Antibody variants against a DUF3718 domain-containing protein

Target, a DUF3718 domain-containing protein: MNQLIVASLALILTAGSAAAHPQAAKACDLTVNFGSYAMGIDRPTFTKVEQLLARDRGVARSDQQRWGREGEVTICVDTKRRADTTRLYSRIRALFPRKPRGPLTVETASGAKFQSPRSLPHG

Starting antibody Fv, numbered sequentially along each chain: VH: EVQLVQSGAEVKKPGSSVKVSCKASGGIFLDYVFSWVRQAPGQGLEWMGVIAPKYGVANYAQKFQGRVTITADESTSTAYMELSSLRSEDTAVYYCARRSISDSDHVLEYWGQGTLVTVSS VL: NFMLTQPHSVSESPGKTVTISCTRSSGSIGDSPVQWYQQRPGSAPTTVIYENNKRPSGVPDRFSGSIDSSSNSASLTISGLKTEDEADYYCQSLDIQTTYLVFGGGTKLTVL

This is the structural model for those sequences.
């Protein structure tokens, strides 16, 4: 039960992810989320992802939506082709450090999802 | 009652290191985030860095990157700041300050009493 | 990656009103909440305004804060000045790009 609707213009990070629903309006092929450990986002990783998206020819559109007070941001990516989504997901996942300075998530519309850190004390 | 009690004043030679402690009381240590801020004589406040003990993550101002290390010890409820390769311009009062981990305004609500570090030959 | 600029000093008589400015050099002042700290000689700073215009418990309502997007600045206003208000005042906000806390240079308030 993390942030609800107020902080959830993007998404809810939860140990109970039961409330599917408002994400349908986004229609992003790929979503990259940058959260905070109360000290801001993982800025080095964010910069690498921005540079990757700016240079990749498979990106049709990339928009950033800030949702918090510590630089929390969600990147919504539409790709030119379905294969570009799969390839970009893998490339972005490879940029995620194991111990980021803030929590990181990359997710495709088809349901592939990766987060860093991969395991919390309970998982 | 909330208190941040810092270690005593130190006199250091150029090229050495100093480690200042900040013992926190009041509340649960992991619920807080600790910043270090210094103030040279007659000068303003200068942020050095921060630690979130709950996550074991620290962030440093660029000016101090490579010279400062901020750590925390939950078992003693103590935060530490170590500054290496000291120079005379590092002479300052060093403050620790605390905020709730849930406070995203980054308000430094409680401050330690300050620790004077004097760097002279 | 921005600076907060404050006047070096201001002075005013007891009972009067003073305003201390805090101007942001780049980006918008509205991007991050602004805090104000009071520091008396020999003491650590204490918060007098947080989140642009909110007062902590125990801070008198003669202290107020505001934001002005047209001048890209924040202001601390102290009405009904008292001699005990004589102190240094600092504004502060978060630089979202670096996640650094940025302090203004400080303003010495003298109550004459």
């Amino acid at each position: 039960m993390n942030q609800l609707i107020v902080a959830s213009l993007a998404l809810i990070l939860t140990a109970g992810s039961a409330a599917a629903h408002p994400q349908a309006a986004k229609a992003c092929d790929l979503t990259v989320n940058f959260g905070s450990y109360a000290m801001g986002i993982d800025r080095p990783t964010f910069t690498k992802v921005e540079q990757l998206l700016a240079r990749d020819r498979g990106v049709a559109r990339s928009d950033q939506q800030r949702w918090g007070r510590e630089g929390e941001v969600t990147i919504c990516v539409d790709t030119k082709r379905r294969a570009d989504t799969t390839r970009l997901y893998s490339r972005i996942r490879a940029l995620f450090p194991r111990k980021p300075r803030g929590p990181l998530t990359v997710e495709t519309a088809s349901g592939a999802k990766f987060q860093s850190p991969r395991s919390l004390p309970h998982g | 009652e909330v208190q941040l009690v810092q270690s005593g004043a130190e006199v250091k030679k150029p090229g050495s290191s100093v480690k200042v402690s900040c013992k926190a009381s009041g509340g649960i240590f992991l619920d807080y985030v600790f910043s270090w801020v210094r103030q040279a004589p007659g000068q303003g406040l200068e942020w050095m860095g921060v630690i979130a003990p709950k996550y074991g993550v620290a962030n440093y101002a660029q000016k101090f990157q490579g010279r400062v290390t901020i750590t925390a010890d939950e078992s003693t409820s103590t935060a530490y700041m170590e500054l290496s390769s000291l120079r005379s311009e590092d002479t300052a009062v060093y403050y620790c300050a605390r905020r709730s981990i849930s406070d995203s305004d980054h308000v430094l609500e409680y401050w330690g009493q300050g620790t004077l570090v004097t760097v002279s030959s | 990656n921005f600076m907060l600029t404050q006047p070096h000093s201001v002075s005013e008589s007891p009972g009067k009103t003073v305003t201390i400015s805090c101007t942001r050099s780049s980006g918008s002042i509205g991007d991050s909440p602004v805090q104000w700290y009071q520091q008396r000689p020999g003491s650590a700073p204490t918060t007098v305004i947080y989140e642009n215009n909110k007062r902590p418990s125990g801070v008198p309502d003669r202290f107020s804060g505001s934001i002005d997007s047209s001048s890209n600045s924040a202001s601390l206003t102290i009405s009904g000045l008292k001699t005990e208000d004589e102190a240094d005042y600092y504004c502060q906000s978060l630089d979202i790009q670096t996640t650094y806390l940025v302090f203004g240079g400080g303003t010495k308030l003298t109550v004459l």

None of these antibodies was made or tested, so all structures and binding effects are predictions.

1. Heavy Ala52 in CDR-H2 rests on target Met39, and light Thr99 in CDR-L3 on target Gly40. What do heavy p.Ala52Met and light p.Thr99Leu do together? Prediction: The predicted effect is negative, and the start remains the running best. No reliable pose emerges. Either larger side chain might crowd this target loop.

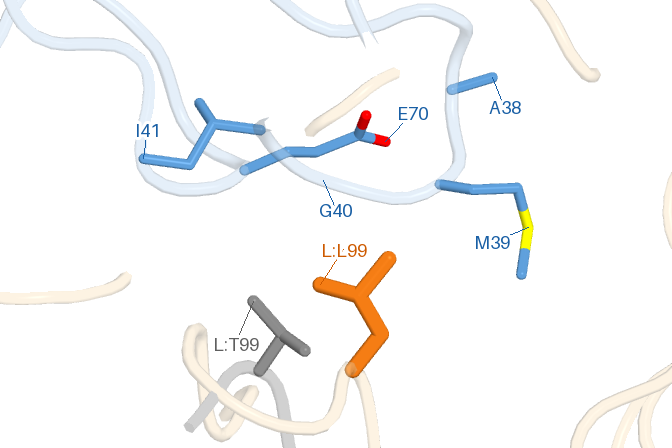
Light p.Thr99Leu near target Met39, Gly40 and Ile41, with the old side chain gray, the new one orange and target residues blue. These views use one predicted model apiece and draw its polar contacts as dashes; the description keeps to bonds found in a majority of the models.

2. Heavy Val50 in CDR-H2 also lies against target Met39. How does heavy p.Val50Leu fare? Prediction: Predicted binding is reduced. The variant cannot be placed confidently, but since both residues are hydrophobic, leucine's size or shape is the likely problem.

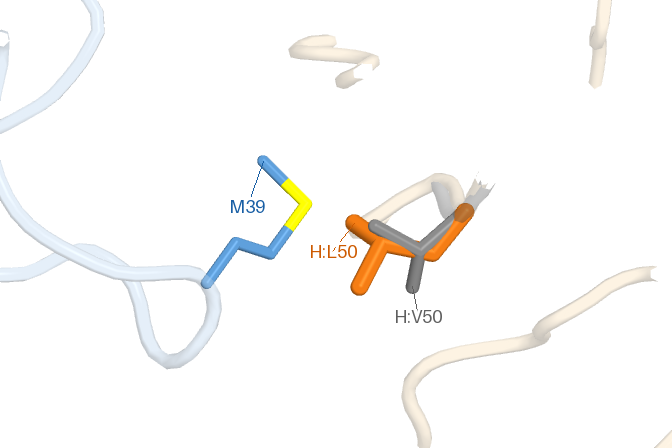
Heavy p.Val50Leu beside target Met39, overlaid on the earlier pose.

3. Heavy Ala52 touches target Met39, while heavy His106 in CDR-H3 leans on and hydrogen-bonds to target Glu70. What about heavy p.Ala52Tyr with heavy p.His106Ser? Prediction: The pair is predicted to be harmful. The pose is uncertain; tyrosine may be too bulky, or serine too short to reach Glu70.

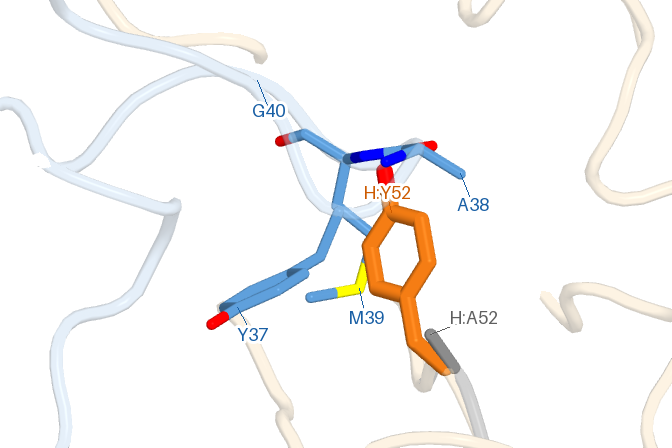
Heavy p.Ala52Tyr near target Tyr37 and Met39, overlaid on the earlier pose.

4. Heavy Asp103 in CDR-H3 grazes target Glu70, and light Thr99 rests on target Gly40. What follows from heavy p.Asp103Glu with light p.Thr99Asn? Prediction: Predicted binding is improved, and this becomes the running best. Light Asn99 fits against target Met39 and Gly40 and hydrogen-bonds to the backbone of Met39 and Ile41, while heavy Glu103 stays peripheral. Light Ile96 gains contact with target Glu70, and heavy Asp105 loses its salt bridge to target Arg69. An amide suits exposed loop backbone, though neither mutation is tried alone.

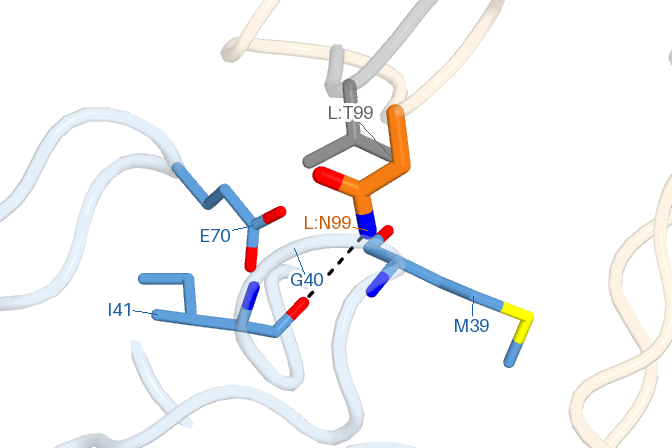
Light p.Thr99Asn with target Met39, Gly40 and Ile41.

5. Heavy Pro53 in CDR-H2 and heavy Asp105 in CDR-H3 only brush target His122 and Arg69, respectively. What do heavy p.Pro53His and heavy p.Asp105Ser do? Prediction: The predicted effect is positive, and both join the running best. Their own contacts remain marginal, but heavy Ala58 gains a backbone hydrogen bond to target Arg101, and heavy His106 reaches target Met39. The benefit may be indirect, through loop shape.

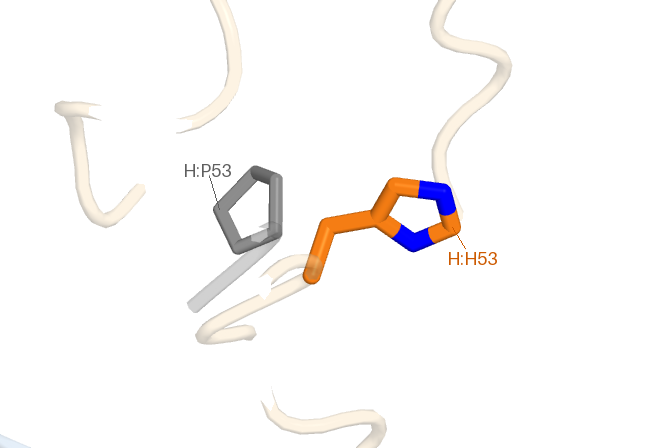
Heavy p.Pro53His, with no target residue near enough to draw.

6. Light Glu51 in CDR-L2 lies against target Arg69 in a salt bridge. What happens with light p.Glu51Lys? Prediction: The variant is far less likely to bind, by the model. Lysine puts a positive charge beside Arg69, probably turning attraction into repulsion. Heavy Ala58 also loses its bond to target Arg101.

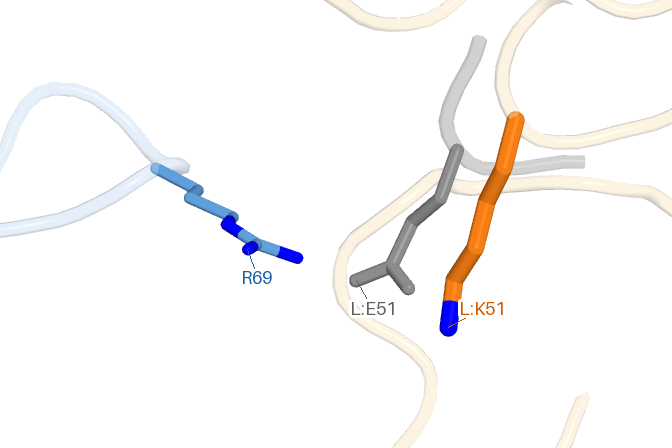
Light p.Glu51Lys beside target Arg69.

7. Heavy Val57 in CDR-H2 contacts target Tyr37 and Met39, and light Glu51 pairs with target Arg69. How do heavy p.Val57Trp and light p.Glu51Tyr fare? Prediction: Predicted binding is greatly reduced. There is no dependable pose to inspect. Tryptophan may overfill valine's space, and tyrosine lacks the charge for a salt bridge.

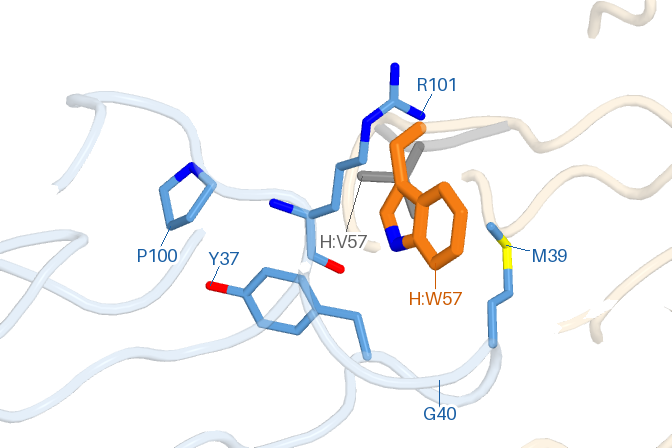
Heavy p.Val57Trp near target Tyr37, Met39 and Arg101, overlaid on the earlier pose.

8. Heavy His53 hardly reaches target His122. What does restoring proline with heavy p.His53Pro do? Prediction: The reversal is predicted to be harmful. Proline makes no lasting target contact, and heavy Ser104 loses touch with target Glu70. This supports a contribution from histidine in round 5, although its direct contacts do not explain why.

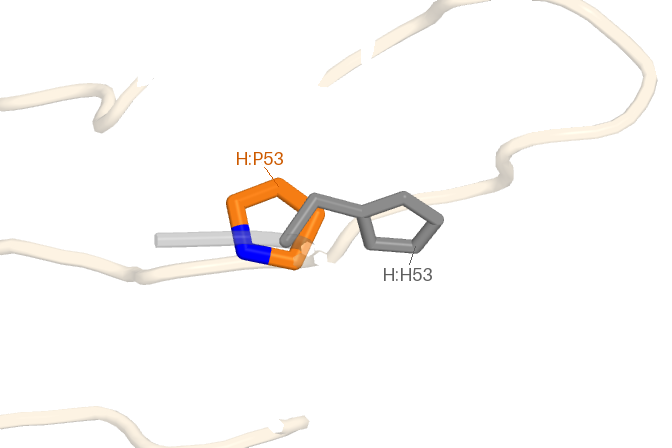
Heavy p.His53Pro, with no target residue near enough to draw.

9. Heavy Val33 in CDR-H1 just skims target Ala38. What is the effect of heavy p.Val33Ala? Prediction: The predicted effect is negative. Alanine has no consistent target contact. Among other shifts, light Asn99 loses its bond to target Ile41, while heavy Arg99 gains a salt bridge to target Glu70. Valine may help position neighboring loops.

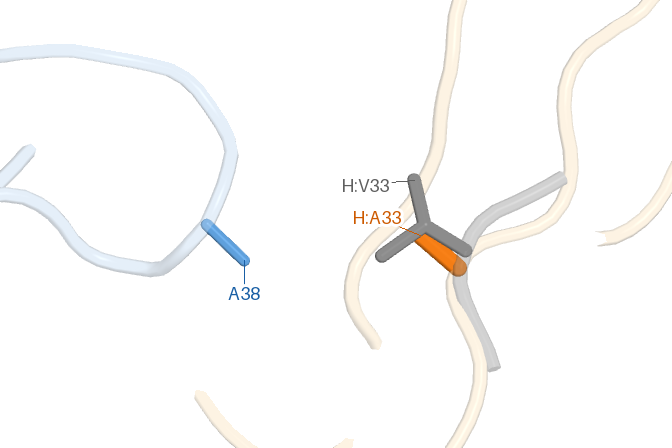
Heavy p.Val33Ala near target Ala38.

10. In CDR-L3, light Ile96 touches target Arg66, Glu70 and Gly71 and makes a backbone hydrogen bond to Arg43. Light Asn99 engages target Met39, Gly40 and Ile41. What about light p.Ile96His with light p.Asn99Ser? Prediction: The pair is predicted to be very harmful. Histidine keeps isoleucine's contacts and adds others, but serine scarcely reaches the loop and loses the Ile41 hydrogen bond. Heavy Ala58's bond to target Arg101 also goes. Serine's shorter reach is a plausible cause, though histidine may share responsibility.

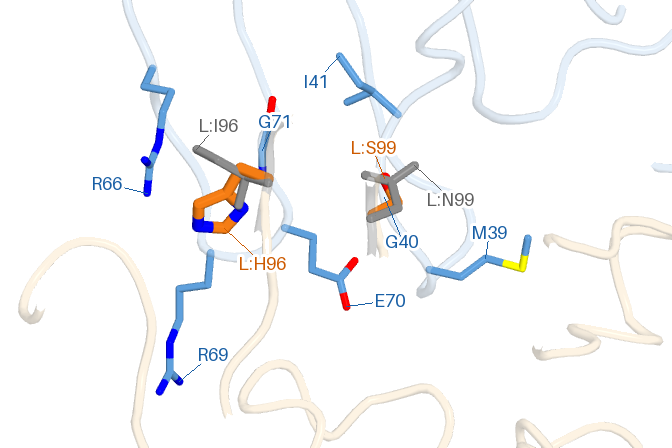
Light p.Ile96His and p.Asn99Ser with target Met39 to Ile41, Arg66 and Arg69 to Gly71.

11. Heavy His106 touches target Met39 and Glu70, hydrogen-bonding to the latter. How does heavy p.His106Leu compare? Prediction: By the model, it is less likely to bind. Leucine retains contact with Glu70 alone and cannot hydrogen-bond to its carboxylate. That polar loss is a likely reason, although contacts also shift elsewhere.

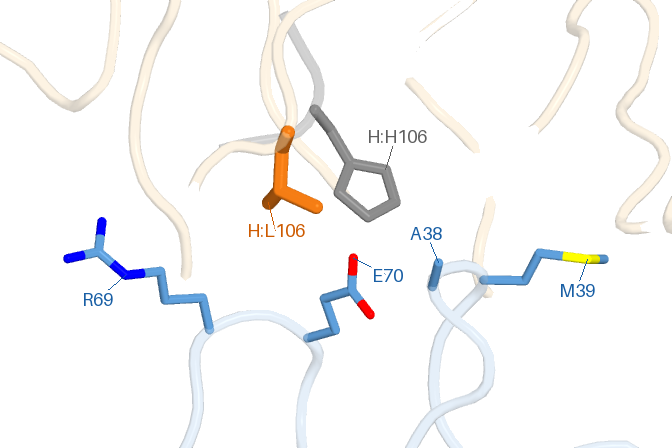
Heavy p.His106Leu near target Met39 and Glu70.

12. Heavy Ser104 in CDR-H3 sits against target Arg69 and Glu70. What does heavy p.Ser104Tyr do? Prediction: The predicted effect is strongly negative. Tyrosine keeps only the Arg69 contact, light Glu51 fits less closely against that arginine, and heavy Ala58 loses its bond to target Arg101. The large ring probably disturbs the wider fit.

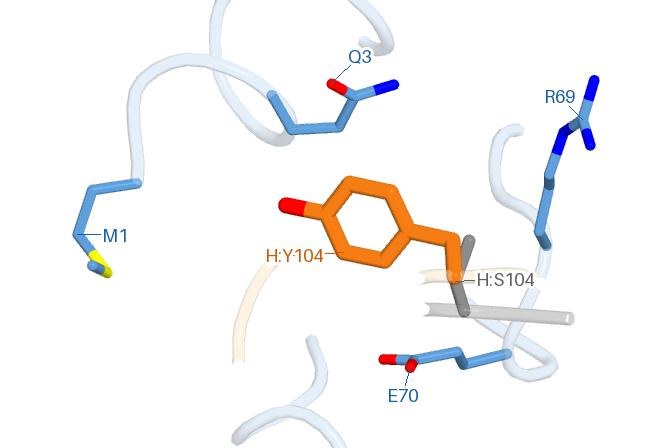
Heavy p.Ser104Tyr near target Arg69 and Glu70.

13. Heavy Ile101 in CDR-H3 covers target Ala38, and light Ile96 meets target Arg43, Arg66, Glu70 and Gly71. What follows from heavy p.Ile101Asn with light p.Ile96Met? Prediction: Predicted binding is sharply reduced. No trustworthy pose results. Losing a hydrophobic partner for Ala38 could matter, as could exchanging branched isoleucine for flexible methionine.

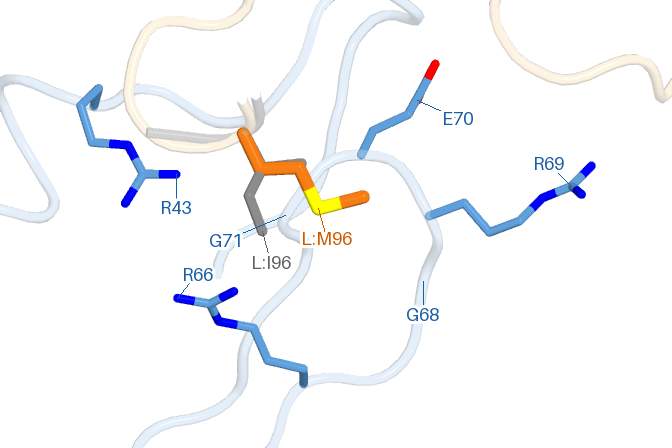
Light p.Ile96Met near target Arg43, Arg66, Glu70 and Gly71, overlaid on the earlier pose.

14. Heavy Ala58 in CDR-H2 bonds through its backbone to target Arg101, and light Gln97 in CDR-L3 grazes target Arg43. How do heavy p.Ala58Leu and light p.Gln97Ala fare? Prediction: Together they are predicted to be harmful. Both contacts persist, leaving the result unexplained.

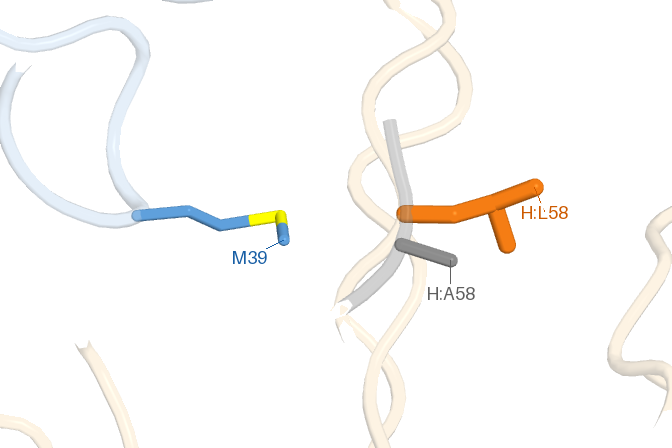
Heavy p.Ala58Leu near target Met39.

15. Heavy Glu103 has no stable target partner, and light Gln97 only brushes target Arg43. What about heavy p.Glu103Ser with light p.Gln97Asn? Prediction: Predicted binding is reduced. Serine skims target Glu70 and asparagine gains a backbone hydrogen bond to Arg43, while light Glu51 sits less snugly on target Arg69. These contacts offer no clear explanation.

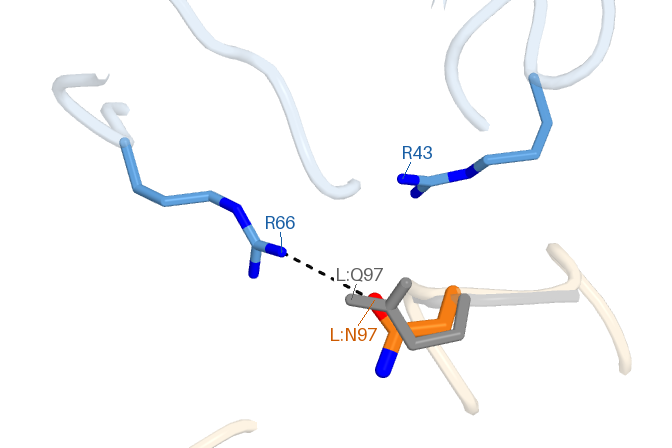
Light p.Gln97Asn with target Arg43 and Arg66.

16. Light Leu94 in CDR-L3 rests against target Glu70. What happens with light p.Leu94Phe? Prediction: The mutation is predicted to be helpful and joins the running best. Phenylalanine spans target Met39, Gly40 and Glu70, so its ring probably fills space between the two target loops. Heavy Glu103 gains a salt bridge to target Arg69, while heavy His106 leaves target Met39.

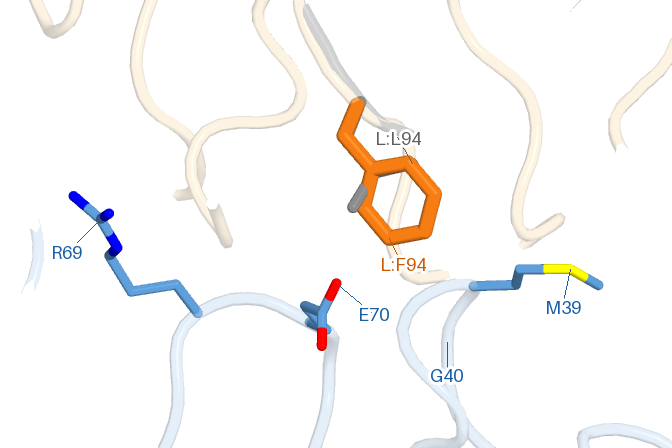
Light p.Leu94Phe with target Met39, Gly40 and Glu70, the earlier antibody overlaid on the new pose.

17. Heavy Glu103 now pairs with target Arg69, while light Gln97 still grazes target Arg43. What do heavy p.Glu103Asn and light p.Gln97Asn do? Prediction: Predicted binding is essentially unchanged, and the running best stands. Each asparagine only brushes its arginine. A new salt bridge from heavy Arg99 to target Glu70, and contact between light Ile96 and target Arg66, may offset the lost pairing.

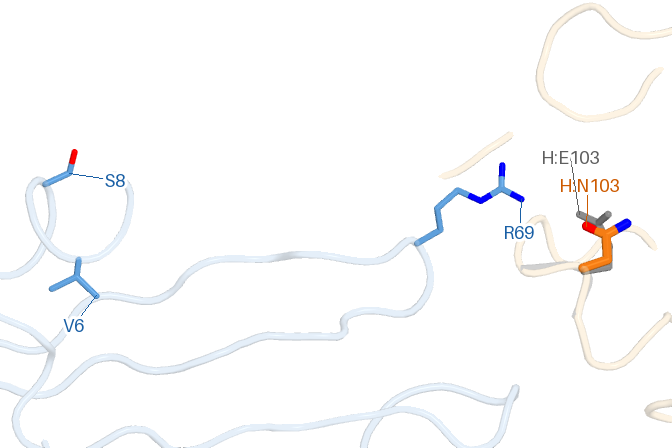
Heavy p.Glu103Asn near target Val6, Ser8 and Arg69.

The overall best comes from round 16 and carries heavy p.Pro53His, p.Asp103Glu and p.Asp105Ser with light p.Leu94Phe and p.Thr99Asn. Its predicted binding is greatly improved over the start, and its interface is modelled confidently.

Its sequence: VH: EVQLVQSGAEVKKPGSSVKVSCKASGGIFLDYVFSWVRQAPGQGLEWMGVIAHKYGVANYAQKFQGRVTITADESTSTAYMELSSLRSEDTAVYYCARRSISESSHVLEYWGQGTLVTVSS VL: NFMLTQPHSVSESPGKTVTISCTRSSGSIGDSPVQWYQQRPGSAPTTVIYENNKRPSGVPDRFSGSIDSSSNSASLTISGLKTEDEADYYCQSFDIQTNYLVFGGGTKLTVL

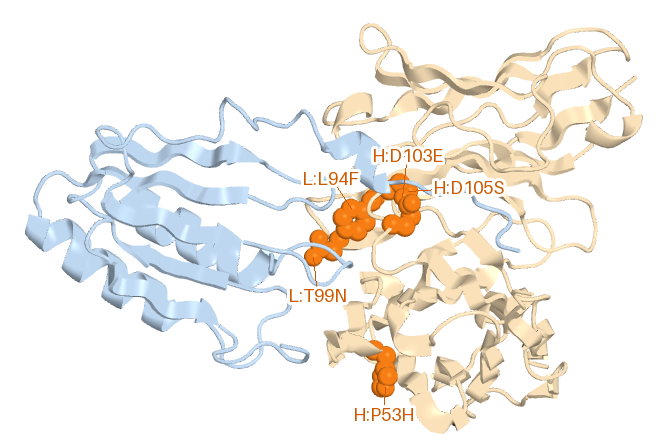
The whole final complex, with the target pale blue, the antibody pale orange and side chains that differ from the start as orange spheres.

The predictions favor a binder that holds two target loops at once. Along target Tyr37 to Ile41, they favor compact hydrophobic residues at heavy Val50, Ala52 and Val57, with heavy Tyr55 on target Tyr37 and heavy Ile101 on target Ala38. Heavy Arg99 and light Asn99 supply hydrogen bonds to that loop's backbone.

Around target Arg69 to Gly71, they favor a negative charge at light Glu51, a small residue at heavy Ser104, a hydrogen-bonding side chain at heavy His106 and a branched hydrophobic one at light Ile96. The aromatic ring of light Phe94 links both loops. Heavy Val33 and His53 are preferred despite minimal contact, whereas the salt bridge from heavy Glu103 appears replaceable.

The predictions most clearly disfavor positive charge at light position 51, a bulky ring at heavy 104, and leucine at heavy 50 or 106. Enlarging heavy 52 or 57 also looks risky, though that evidence, like the evidence for heavy 101 and light 96 and 99, comes only from paired mutations.